The target is a YciE/YciF family protein from Deinococcus.

Target sequence: MSFNQNGKGLHSQSQGFEKAFLDQLQDVYDAETQLLTALPKMQQAATSQELKQLFQQHLEQTRQQKERLEQVFQAIGQPAQAKTCPAMRGLIKEAEEIIQEEGRDPEVLDAALIGAAQKVEHYEIATYGTLRTWAEVLGHQEAVASLEATLSEEKQADQLLTSAAESNINRRAANS

Starting binder sequence: QELTKEQEEIPYQKLKQIARKGASAAEIYNAALAIRKEYKEAGQEWPFKSMALMVLEILRARENDPNF

Folding the sequences together gives this model.
């Protein structure tokens, strides 16, 4: 809050940050909703059982992450309301194009799906990292715990996808 | 019936043990949710805000307290 001008200037900036925080929450809430429909399609398209299990595990995590966002909205006194996320729409469109391409070698398809999934995870890592920092600055401490939990899951998902990519490359080398 | 602060010592010690074993922030948070559900099924209320603040306290203590 402002300390030199009766709070008006800094109070306006704080309300601006509150709106930016709410806007970004609504954006990622839409992103999680979009992922709930995309992840089953990616799971079905994946050919390796390792990758299918990763997508299934992440689908379950995404359900929990959407629920955590609903609790964050409640904790800050705002309705849980989505705002269209164009970034996630674009990332999902790329994943859908990978799924729809015919005649692709199974190992190439899985590698492309892993790449598309990692782009999604990096979007989420950046987004939840930003939200966690803004929640701290704005004093929404109960939201910080929820956002930290999701951030840790997205970092783990990224590490698992890197490991899956390396396993895919190793299987390819062994089969040459 | 809400948990008192003294009664919160029980979930605190459970979550602290989980954290000391190297659990991720998500694992600690999810364990807290599971414990809160158990209290609710037993007719007791552990408020969500209190639970979330306790998880945050544990995460910060693990990061910053060398005697954790």
């Amino acid at each position: 809050m402002s300390f030199n001008q009766n709070g008006k200037g800094l109070h306006s900036q704080s309300q601006g940050f509150e709106k930016a925080f709410l806007d970004q929450l609504q954006d990622v809430y839409d992103a999680e909703t979009q992922l709930l429909t995309a992840l089953p399609k990616m799971q079905q398209a994946a050919t390796s059982q390792e990758l299918k299990q990763l997508f299934q595990q992440h689908l379950e995590q995404t359900r929990q992450q959407k629920e955590r966002l609903e609790q964050v909205f409640q904790a800050i006194g705002q309705p849980a309301q989505a705002k269209t996320c164009p970034a996630m729409r674009g990332l999902i469109k790329e994943a859908e194009e990978i799924i729809q391409e015919e005649g692709r070698d199974p190992e190439v398809l899985d590698a492309a799906l892993i790449g598309a999934a990692q782009k999604v995870e990096h979007y989420e890592i950046a987004t939840y990292g930003t939200l966690r920092t803004w929640a701290e600055v704005l004093g929404h401490q109960e939201a910080v715990a929820s956002l930290e939990a999701t951030l840790s899951e997205e970092k783990q998902a990224d590490q698992l996808l890197t490991s899956a990519a390396e396993s895919n490359i190793n299987r390819r080398a062994a089969n040459s | 019936q809400e948990l008192t602060k003294e009664q919160e010592e029980i979930p605190y010690q459970k979550l602290k043990q989980i954290a000391r074993k190297g659990a991720s922030a998500a694992e600690i948070y999810n364990a807290a949710l599971a414990i809160r559900k158990e209290y609710k099924e037993a007719g007791q209320e552990w408020p969500f805000k209190s639970m979330a603040l306790m998880v945050l306290e544990i995460l910060r203590a693990r990061e910053n307290d060398p005697n954790f």

Every structure described here, and every gain or loss in binding, is a computed estimate rather than a measurement.

## Variant 1: positions 26 and 41

What happens with glycine in place of Ala26 and lysine in place of Glu41, both in the binder's second helix?

Result: The pair is predicted to improve binding, and this variant becomes the parent sequence, on which further changes are made. Ala26 rests against the target's Ala149 and Glu153, and its backbone forms a hydrogen bond to Ser152. Glycine gives up the side-chain contacts but keeps that bond. Position 41 has no lasting contact with the target in either form. Elsewhere, the binder's Tyr29 gains a hydrogen bond to the target's Ser146, and the binder's Asn30 gains one to Gln64. Removing a methyl group may let the helix settle more comfortably, but the charge reversal at position 41 could also contribute.

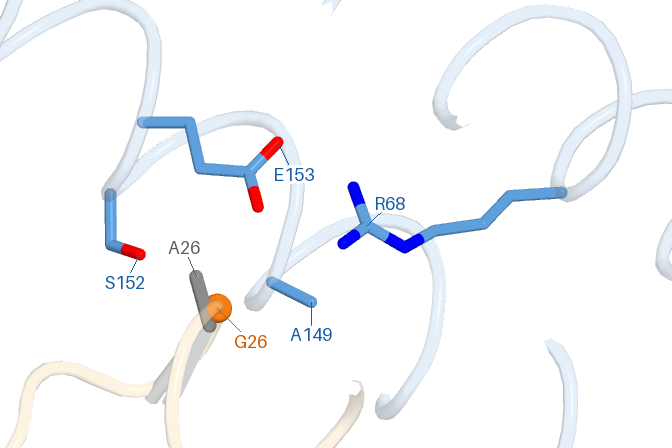
Glycine in place of Ala26, with the old side chain in gray, the new residue in orange and the target's Arg68, Ala149, Ser152 and Glu153 in blue. These views use one predicted model apiece and draw its polar contacts as dashes; the text counts only contacts that most of the models share.

## Variant 2: positions 25 and 60

How does the binder fare with histidine in place of Ala25, in the second helix, and tryptophan in place of Arg60, in the third?

Result: It is a much poorer predicted binder, and the parent sequence stands. In the parent, Ala25 lies against the target's Glu148, and Arg60 forms a salt bridge with the target's Glu136. The variant cannot be placed reliably on the target, so its contacts are unknown. Histidine may be too large for the space alanine fills, while tryptophan removes a positive charge and adds a bulky ring. Either change, or both, could be responsible.

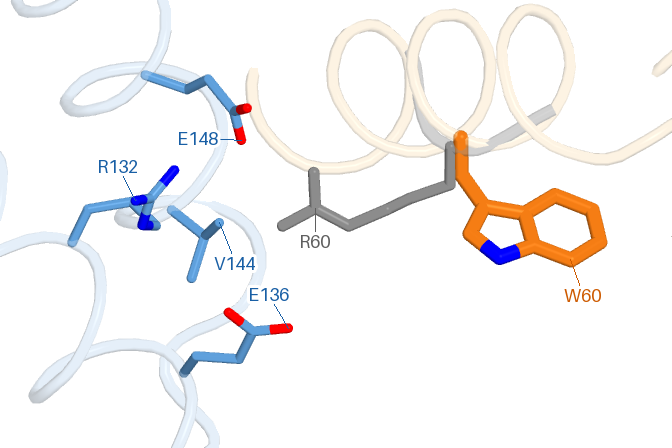
Tryptophan in place of Arg60, overlaid on the parent's pose, with the target's Arg132, Glu136, Val144 and Glu148.

## Variant 3: position 30

What is the effect of glutamate in place of Asn30, in the binder's second helix?

Result: This change is predicted to impair binding severely and is dropped. Asn30 forms hydrogen bonds with the target's Gln64 and Arg68, whereas the glutamate variant has no dependable bound structure. An acid might seem a natural partner for arginine, but the target's Glu153 is also nearby. Glutamate is longer than asparagine, carries a negative charge and cannot donate hydrogen bonds, so it plausibly fits this mixed polar patch less well than a short, neutral amide.

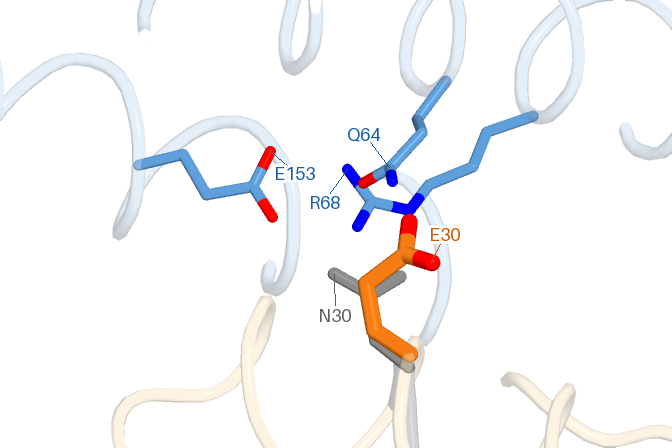
Glutamate in place of Asn30, overlaid on the parent's pose, with the target's Gln64, Arg68 and Glu153.

## Variant 4: position 29

What follows from asparagine in place of Tyr29, also in the second helix?

Result: By the model, the variant is far less likely to bind, so tyrosine stays. Tyr29 lies across the target's Arg68, Ala145, Ser146 and Ala149, and forms a hydrogen bond to Ser146. With asparagine, the binder's position becomes uncertain. The amide can still make hydrogen bonds, but it probably lacks the reach and the broad, flat surface needed to cover this patch.

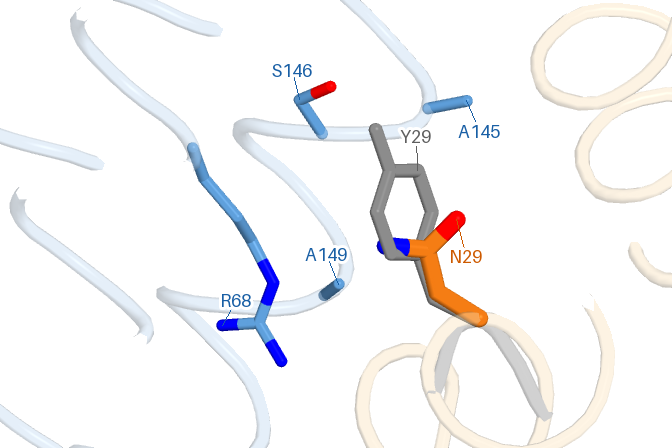
Asparagine in place of Tyr29, overlaid on the parent's pose, with the target's Arg68, Ala145, Ser146 and Ala149.

## Variant 5: positions 33 and 60

What do asparagine in place of Leu33, in the second helix, and lysine in place of Arg60, in the third, do together?

Result: They make a much better predicted binder, and both are carried forward. Leu33 has no consistent contact with the target, while Asn33 just grazes the target's Glu67 and Gln71. At position 60, arginine's salt bridge to the target's Glu136 disappears, and lysine only brushes Gln141. Such light contacts do not explain so large a gain. A polar side chain may suit the surroundings of position 33 better than leucine, but neither change is tested alone. The salt bridge, at least, appears dispensable.

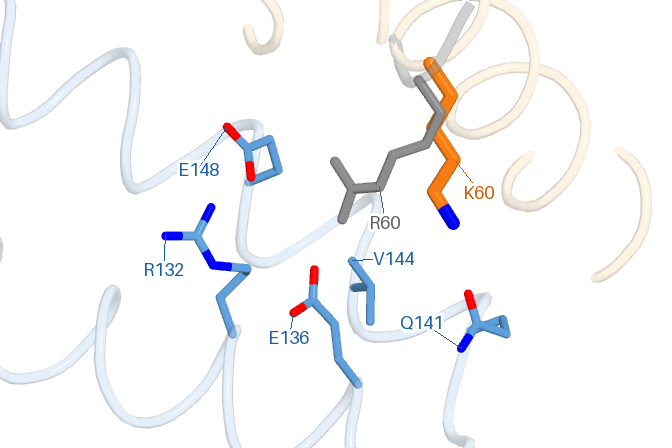
Lysine in place of Arg60, with the target's Arg132, Glu136, Gln141, Val144 and Glu148.

## Variant 6: positions 30 and 56

What comes of histidine in place of Asn30, in the second helix, with isoleucine in place of Leu56, in the third?

Result: The combination is predicted to impair binding greatly, and neither change is kept. In the parent sequence, Asn30 bonds to the target's Gln64 and Arg68, and Leu56 sits against the target's Gln141 and Val144. No trustworthy arrangement emerges for the variant. Histidine's larger ring may misalign the hydrogen bonds, and isoleucine, which branches closer to the backbone, may fit differently from leucine. This variant cannot separate the two effects.

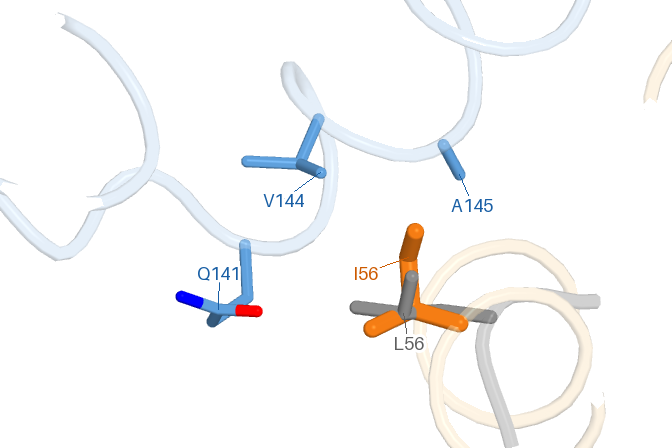
Isoleucine in place of Leu56, with the target's Gln141, Val144 and Ala145.

## Variant 7: positions 25 and 56

How does the binder respond to aspartate in place of Ala25, in the second helix, and methionine in place of Leu56, in the third?

Result: It is far less likely to bind, by the model, and the parent sequence is retained. Ala25 normally touches the target's Glu148, and Leu56 the target's Gln141 and Val144, but the model cannot settle on where this variant sits. Aspartate would bring a negative charge beside Glu148, which should be unfavorable. Like histidine earlier, it also takes more room than alanine. Methionine keeps position 56 hydrophobic but is longer and more flexible, so it may share the blame.

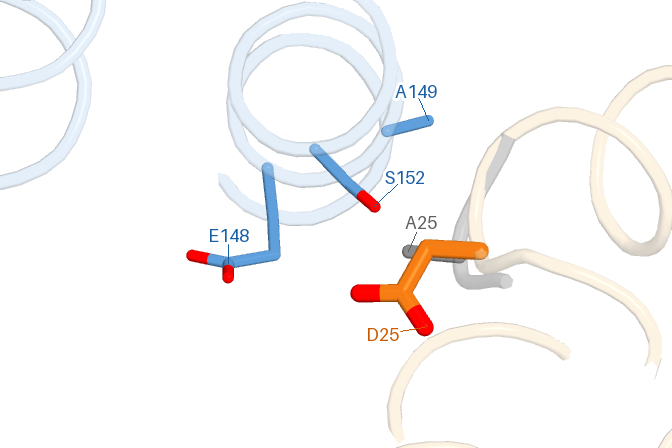
Aspartate in place of Ala25, with the target's Glu148, Ala149 and Ser152.

## Variant 8: position 29

What happens with alanine in place of Tyr29, in the second helix?

Result: The variant is a far poorer predicted binder and is set aside. In the current parent, Tyr29 covers the target's Arg68, Ala145, Ser146 and Ala149, with hydrogen bonds to Gln71 and Ser146. Alanine removes both ring and hydroxyl, and the binding position is no longer well defined. Alanine is well suited to helices, so the loss more likely reflects missing contact surface than a disturbed fold.

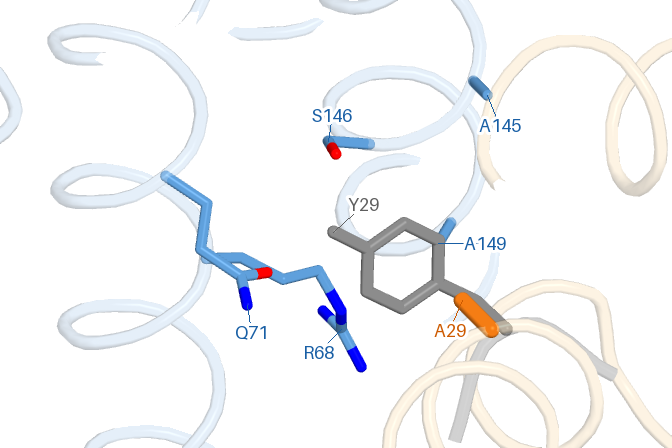
Alanine in place of Tyr29, with the target's Arg68, Gln71, Ala145, Ser146 and Ala149.

## Variant 9: position 48

What does tryptophan in place of Phe48 do in the binder's third helix?

Result: The change is predicted to improve binding and joins the parent sequence. Phe48 leans on the target's Gln71. Tryptophan keeps that contact and also reaches the target's Glu142, probably because its larger ring system covers more of the surface. Meanwhile, the binder's Tyr29 loses its hydrogen bonds to Gln71 and Ser146 and its contact with Ala145. Since the prediction improves anyway, tyrosine's value may lie more in its ring than in those particular bonds.

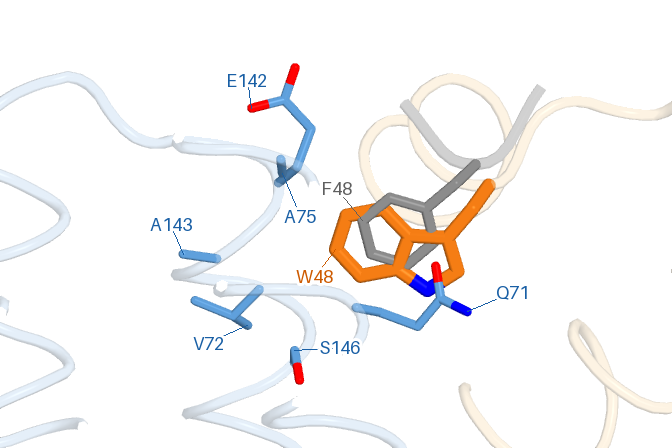
Tryptophan in place of Phe48, with the target's Gln71, Val72, Ala75, Glu142, Ala143 and Ser146.

## Variant 10: position 56

What is the effect of lysine in place of Leu56, in the third helix?

Result: By the model, this variant is much less likely to bind, and leucine remains. Lysine keeps leucine's contacts with the target's Gln141 and Val144 and adds a hydrogen bond to Gln141. The binder's Tyr29 even regains its contact with the target's Ala145. The contacts alone therefore do not account for the loss. Possibly a flexible, charged chain is a poor substitute for leucine's compact hydrophobic end beside Val144. An extra hydrogen bond does not guarantee a better prediction.

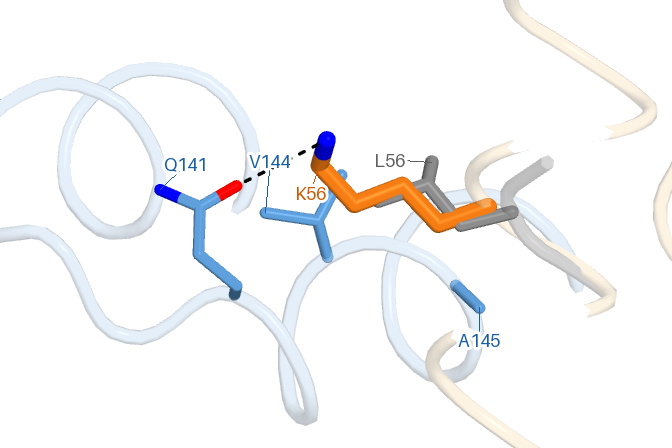
Lysine in place of Leu56, with the target's Gln141, Val144 and Ala145.

## Variant 11: position 55

How does the binder fare with isoleucine in place of Val55, also in the third helix?

Result: It is a better predicted binder and becomes the parent sequence. Both valine and isoleucine rest on the target's Ala145, so no new partner explains the gain. Isoleucine keeps valine's branching and adds one carbon, which may fill the space over the small alanine side chain more snugly. It is also somewhat more at home in a helix.

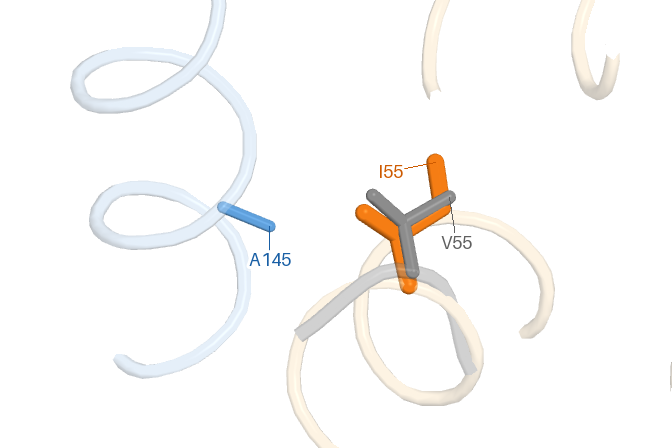
Isoleucine in place of Val55, with the target's Ala145.

## Variant 12: position 56

What happens when isoleucine in place of Leu56, in the third helix, is the only change?

Result: Predicted binding is sharply impaired, and the change is discarded. Leucine touches the target's Gln141 and Val144, whereas isoleucine keeps Val144 but trades Gln141 for Ala145. The binder's Trp48 also loses a contact with the target's Ser146. Leucine and isoleucine have the same atoms, differently branched, so this site appears to demand a particular shape as well as hydrophobicity. Isoleucine could thus have contributed to the loss in variant 6, leaving the effect of histidine at position 30 unresolved.

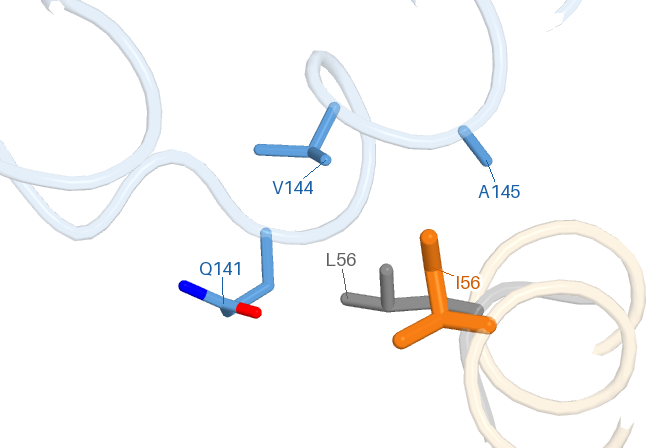
Isoleucine in place of Leu56, with the target's Gln141, Val144 and Ala145.

## Variant 13: position 24

What follows from leucine in place of Ser24, in the loop just before the binder's second helix?

Result: The variant is a much poorer predicted binder, so serine is kept. Ser24 makes only glancing contact with the target's Ser152. Leucine instead presses against the target's Gln156, and the binder shifts on the target. The larger side chain may push it out of its preferred position. Serine just before a helix also often caps it by bonding to the backbone, which leucine's side chain cannot do.

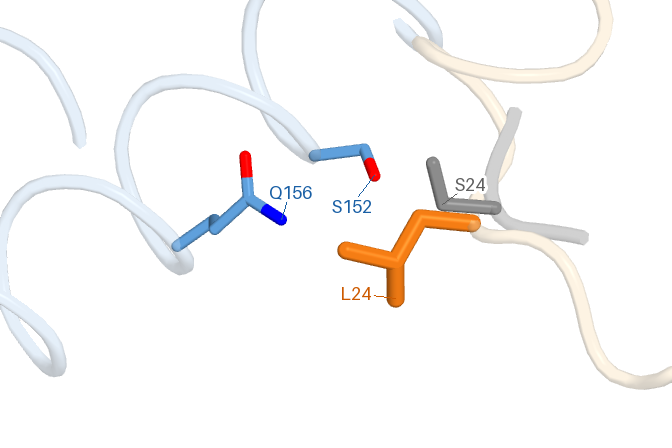
Leucine in place of Ser24, with the target's Ser152 and Gln156.

## Variant 14: position 29

What does leucine in place of Tyr29 do in the second helix?

Result: It is predicted to impair binding heavily and is not adopted. Tyr29 now lies against the target's Arg68, Ser146 and Ala149, and with leucine the model finds no convincing placement. A small side chain, a polar one and a sizeable hydrophobic one have each given a large predicted loss here. All lack an aromatic ring, suggesting that a long, flat side chain is what fits between Arg68 and the target helix bearing Ala149.

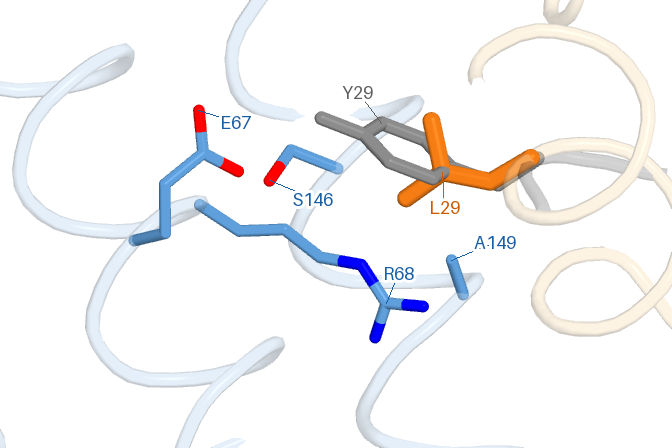
Leucine in place of Tyr29, overlaid on the parent's pose, with the target's Glu67, Arg68, Ser146 and Ala149.

## Variant 15: positions 53 and 59

What comes of tyrosine in place of Leu53 and tyrosine in place of Leu59, both in the third helix?

Result: The variant is far less likely to bind, by the model, and the parent sequence stands. Tyr53 keeps leucine's contacts with the target's Gln141 and Glu142 and adds a hydrogen bond to Glu142. Where Leu59 only skims the target's Glu148, Tyr59 lies against Ala145 and Glu148 and bonds to the backbone of Ala145. The binder's Asn30 gains a hydrogen bond to the target's Gln64, and Trp48 gains contact with Ala75 while losing Ser146. These mostly added contacts do not explain the decline. The rings may crowd the interface, but neither can be singled out.

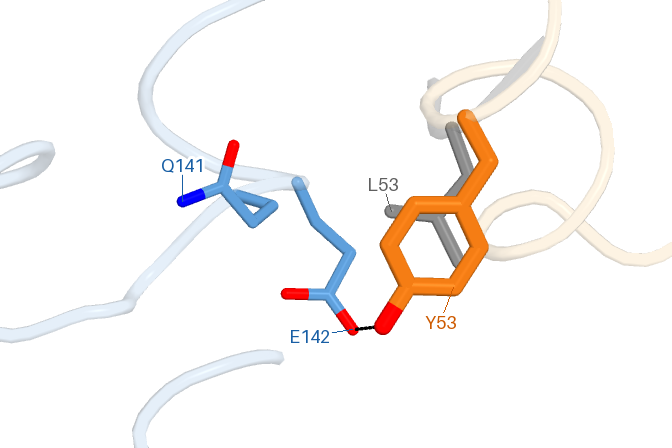
Tyrosine in place of Leu53, with the target's Gln141 and Glu142.

## The final design

The best design is variant 11, which carries Gly26, Asn33, Lys41, Trp48, Ile55 and Lys60. It is a much better predicted binder than the starting sequence, and its interface is modelled with confidence.

Final binder sequence: QELTKEQEEIPYQKLKQIARKGASAGEIYNAANAIRKEYKKAGQEWPWKSMALMILEILKARENDPNF

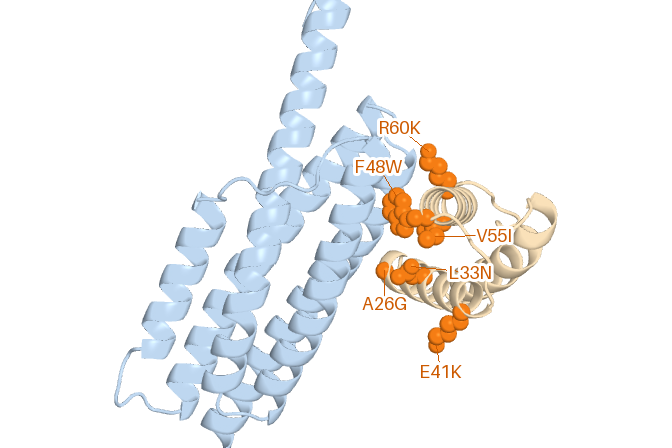
The final complex, with the target in pale blue, the binder in pale orange and side chains that differ from the start as orange spheres.

## What this target wants

The predictions favor a binder whose second and third helices lie against the target's helical surface around Arg68, Gln71 and Gln141 to Glu153. On the second helix, they favor tyrosine at position 29, against the target's Arg68, Ser146 and Ala149, and a short, neutral amide at position 30, bonding to Arg68 and Glu153. Small residues seem to suit the start of this helix: the binder's Ser24 just before it, Ala25 against the target's Glu148, and Gly26 with its backbone bonded to the target's Ser152.

On the third helix, the predictions favor tryptophan at position 48, spanning the target's Gln71, Val72, Glu142 and Ser146, isoleucine at 55 over Ala145, and leucine at 56 against Gln141 and Val144. The binder's Lys49, Ala52 and Leu53 complete the contact around the target's Glu142. Asn33 with Lys60 is favored as a pair, as is Gly26 with Lys41.

The predictions argue against removing the ring at position 29, or placing glutamate at 30, leucine at 24, lysine or isoleucine at 56, or tyrosines at both 53 and 59. Larger or acidic residues at 25 also look risky, though they are tested only alongside other changes. Overall, a close fit of shape appears to matter more than extra hydrogen bonds.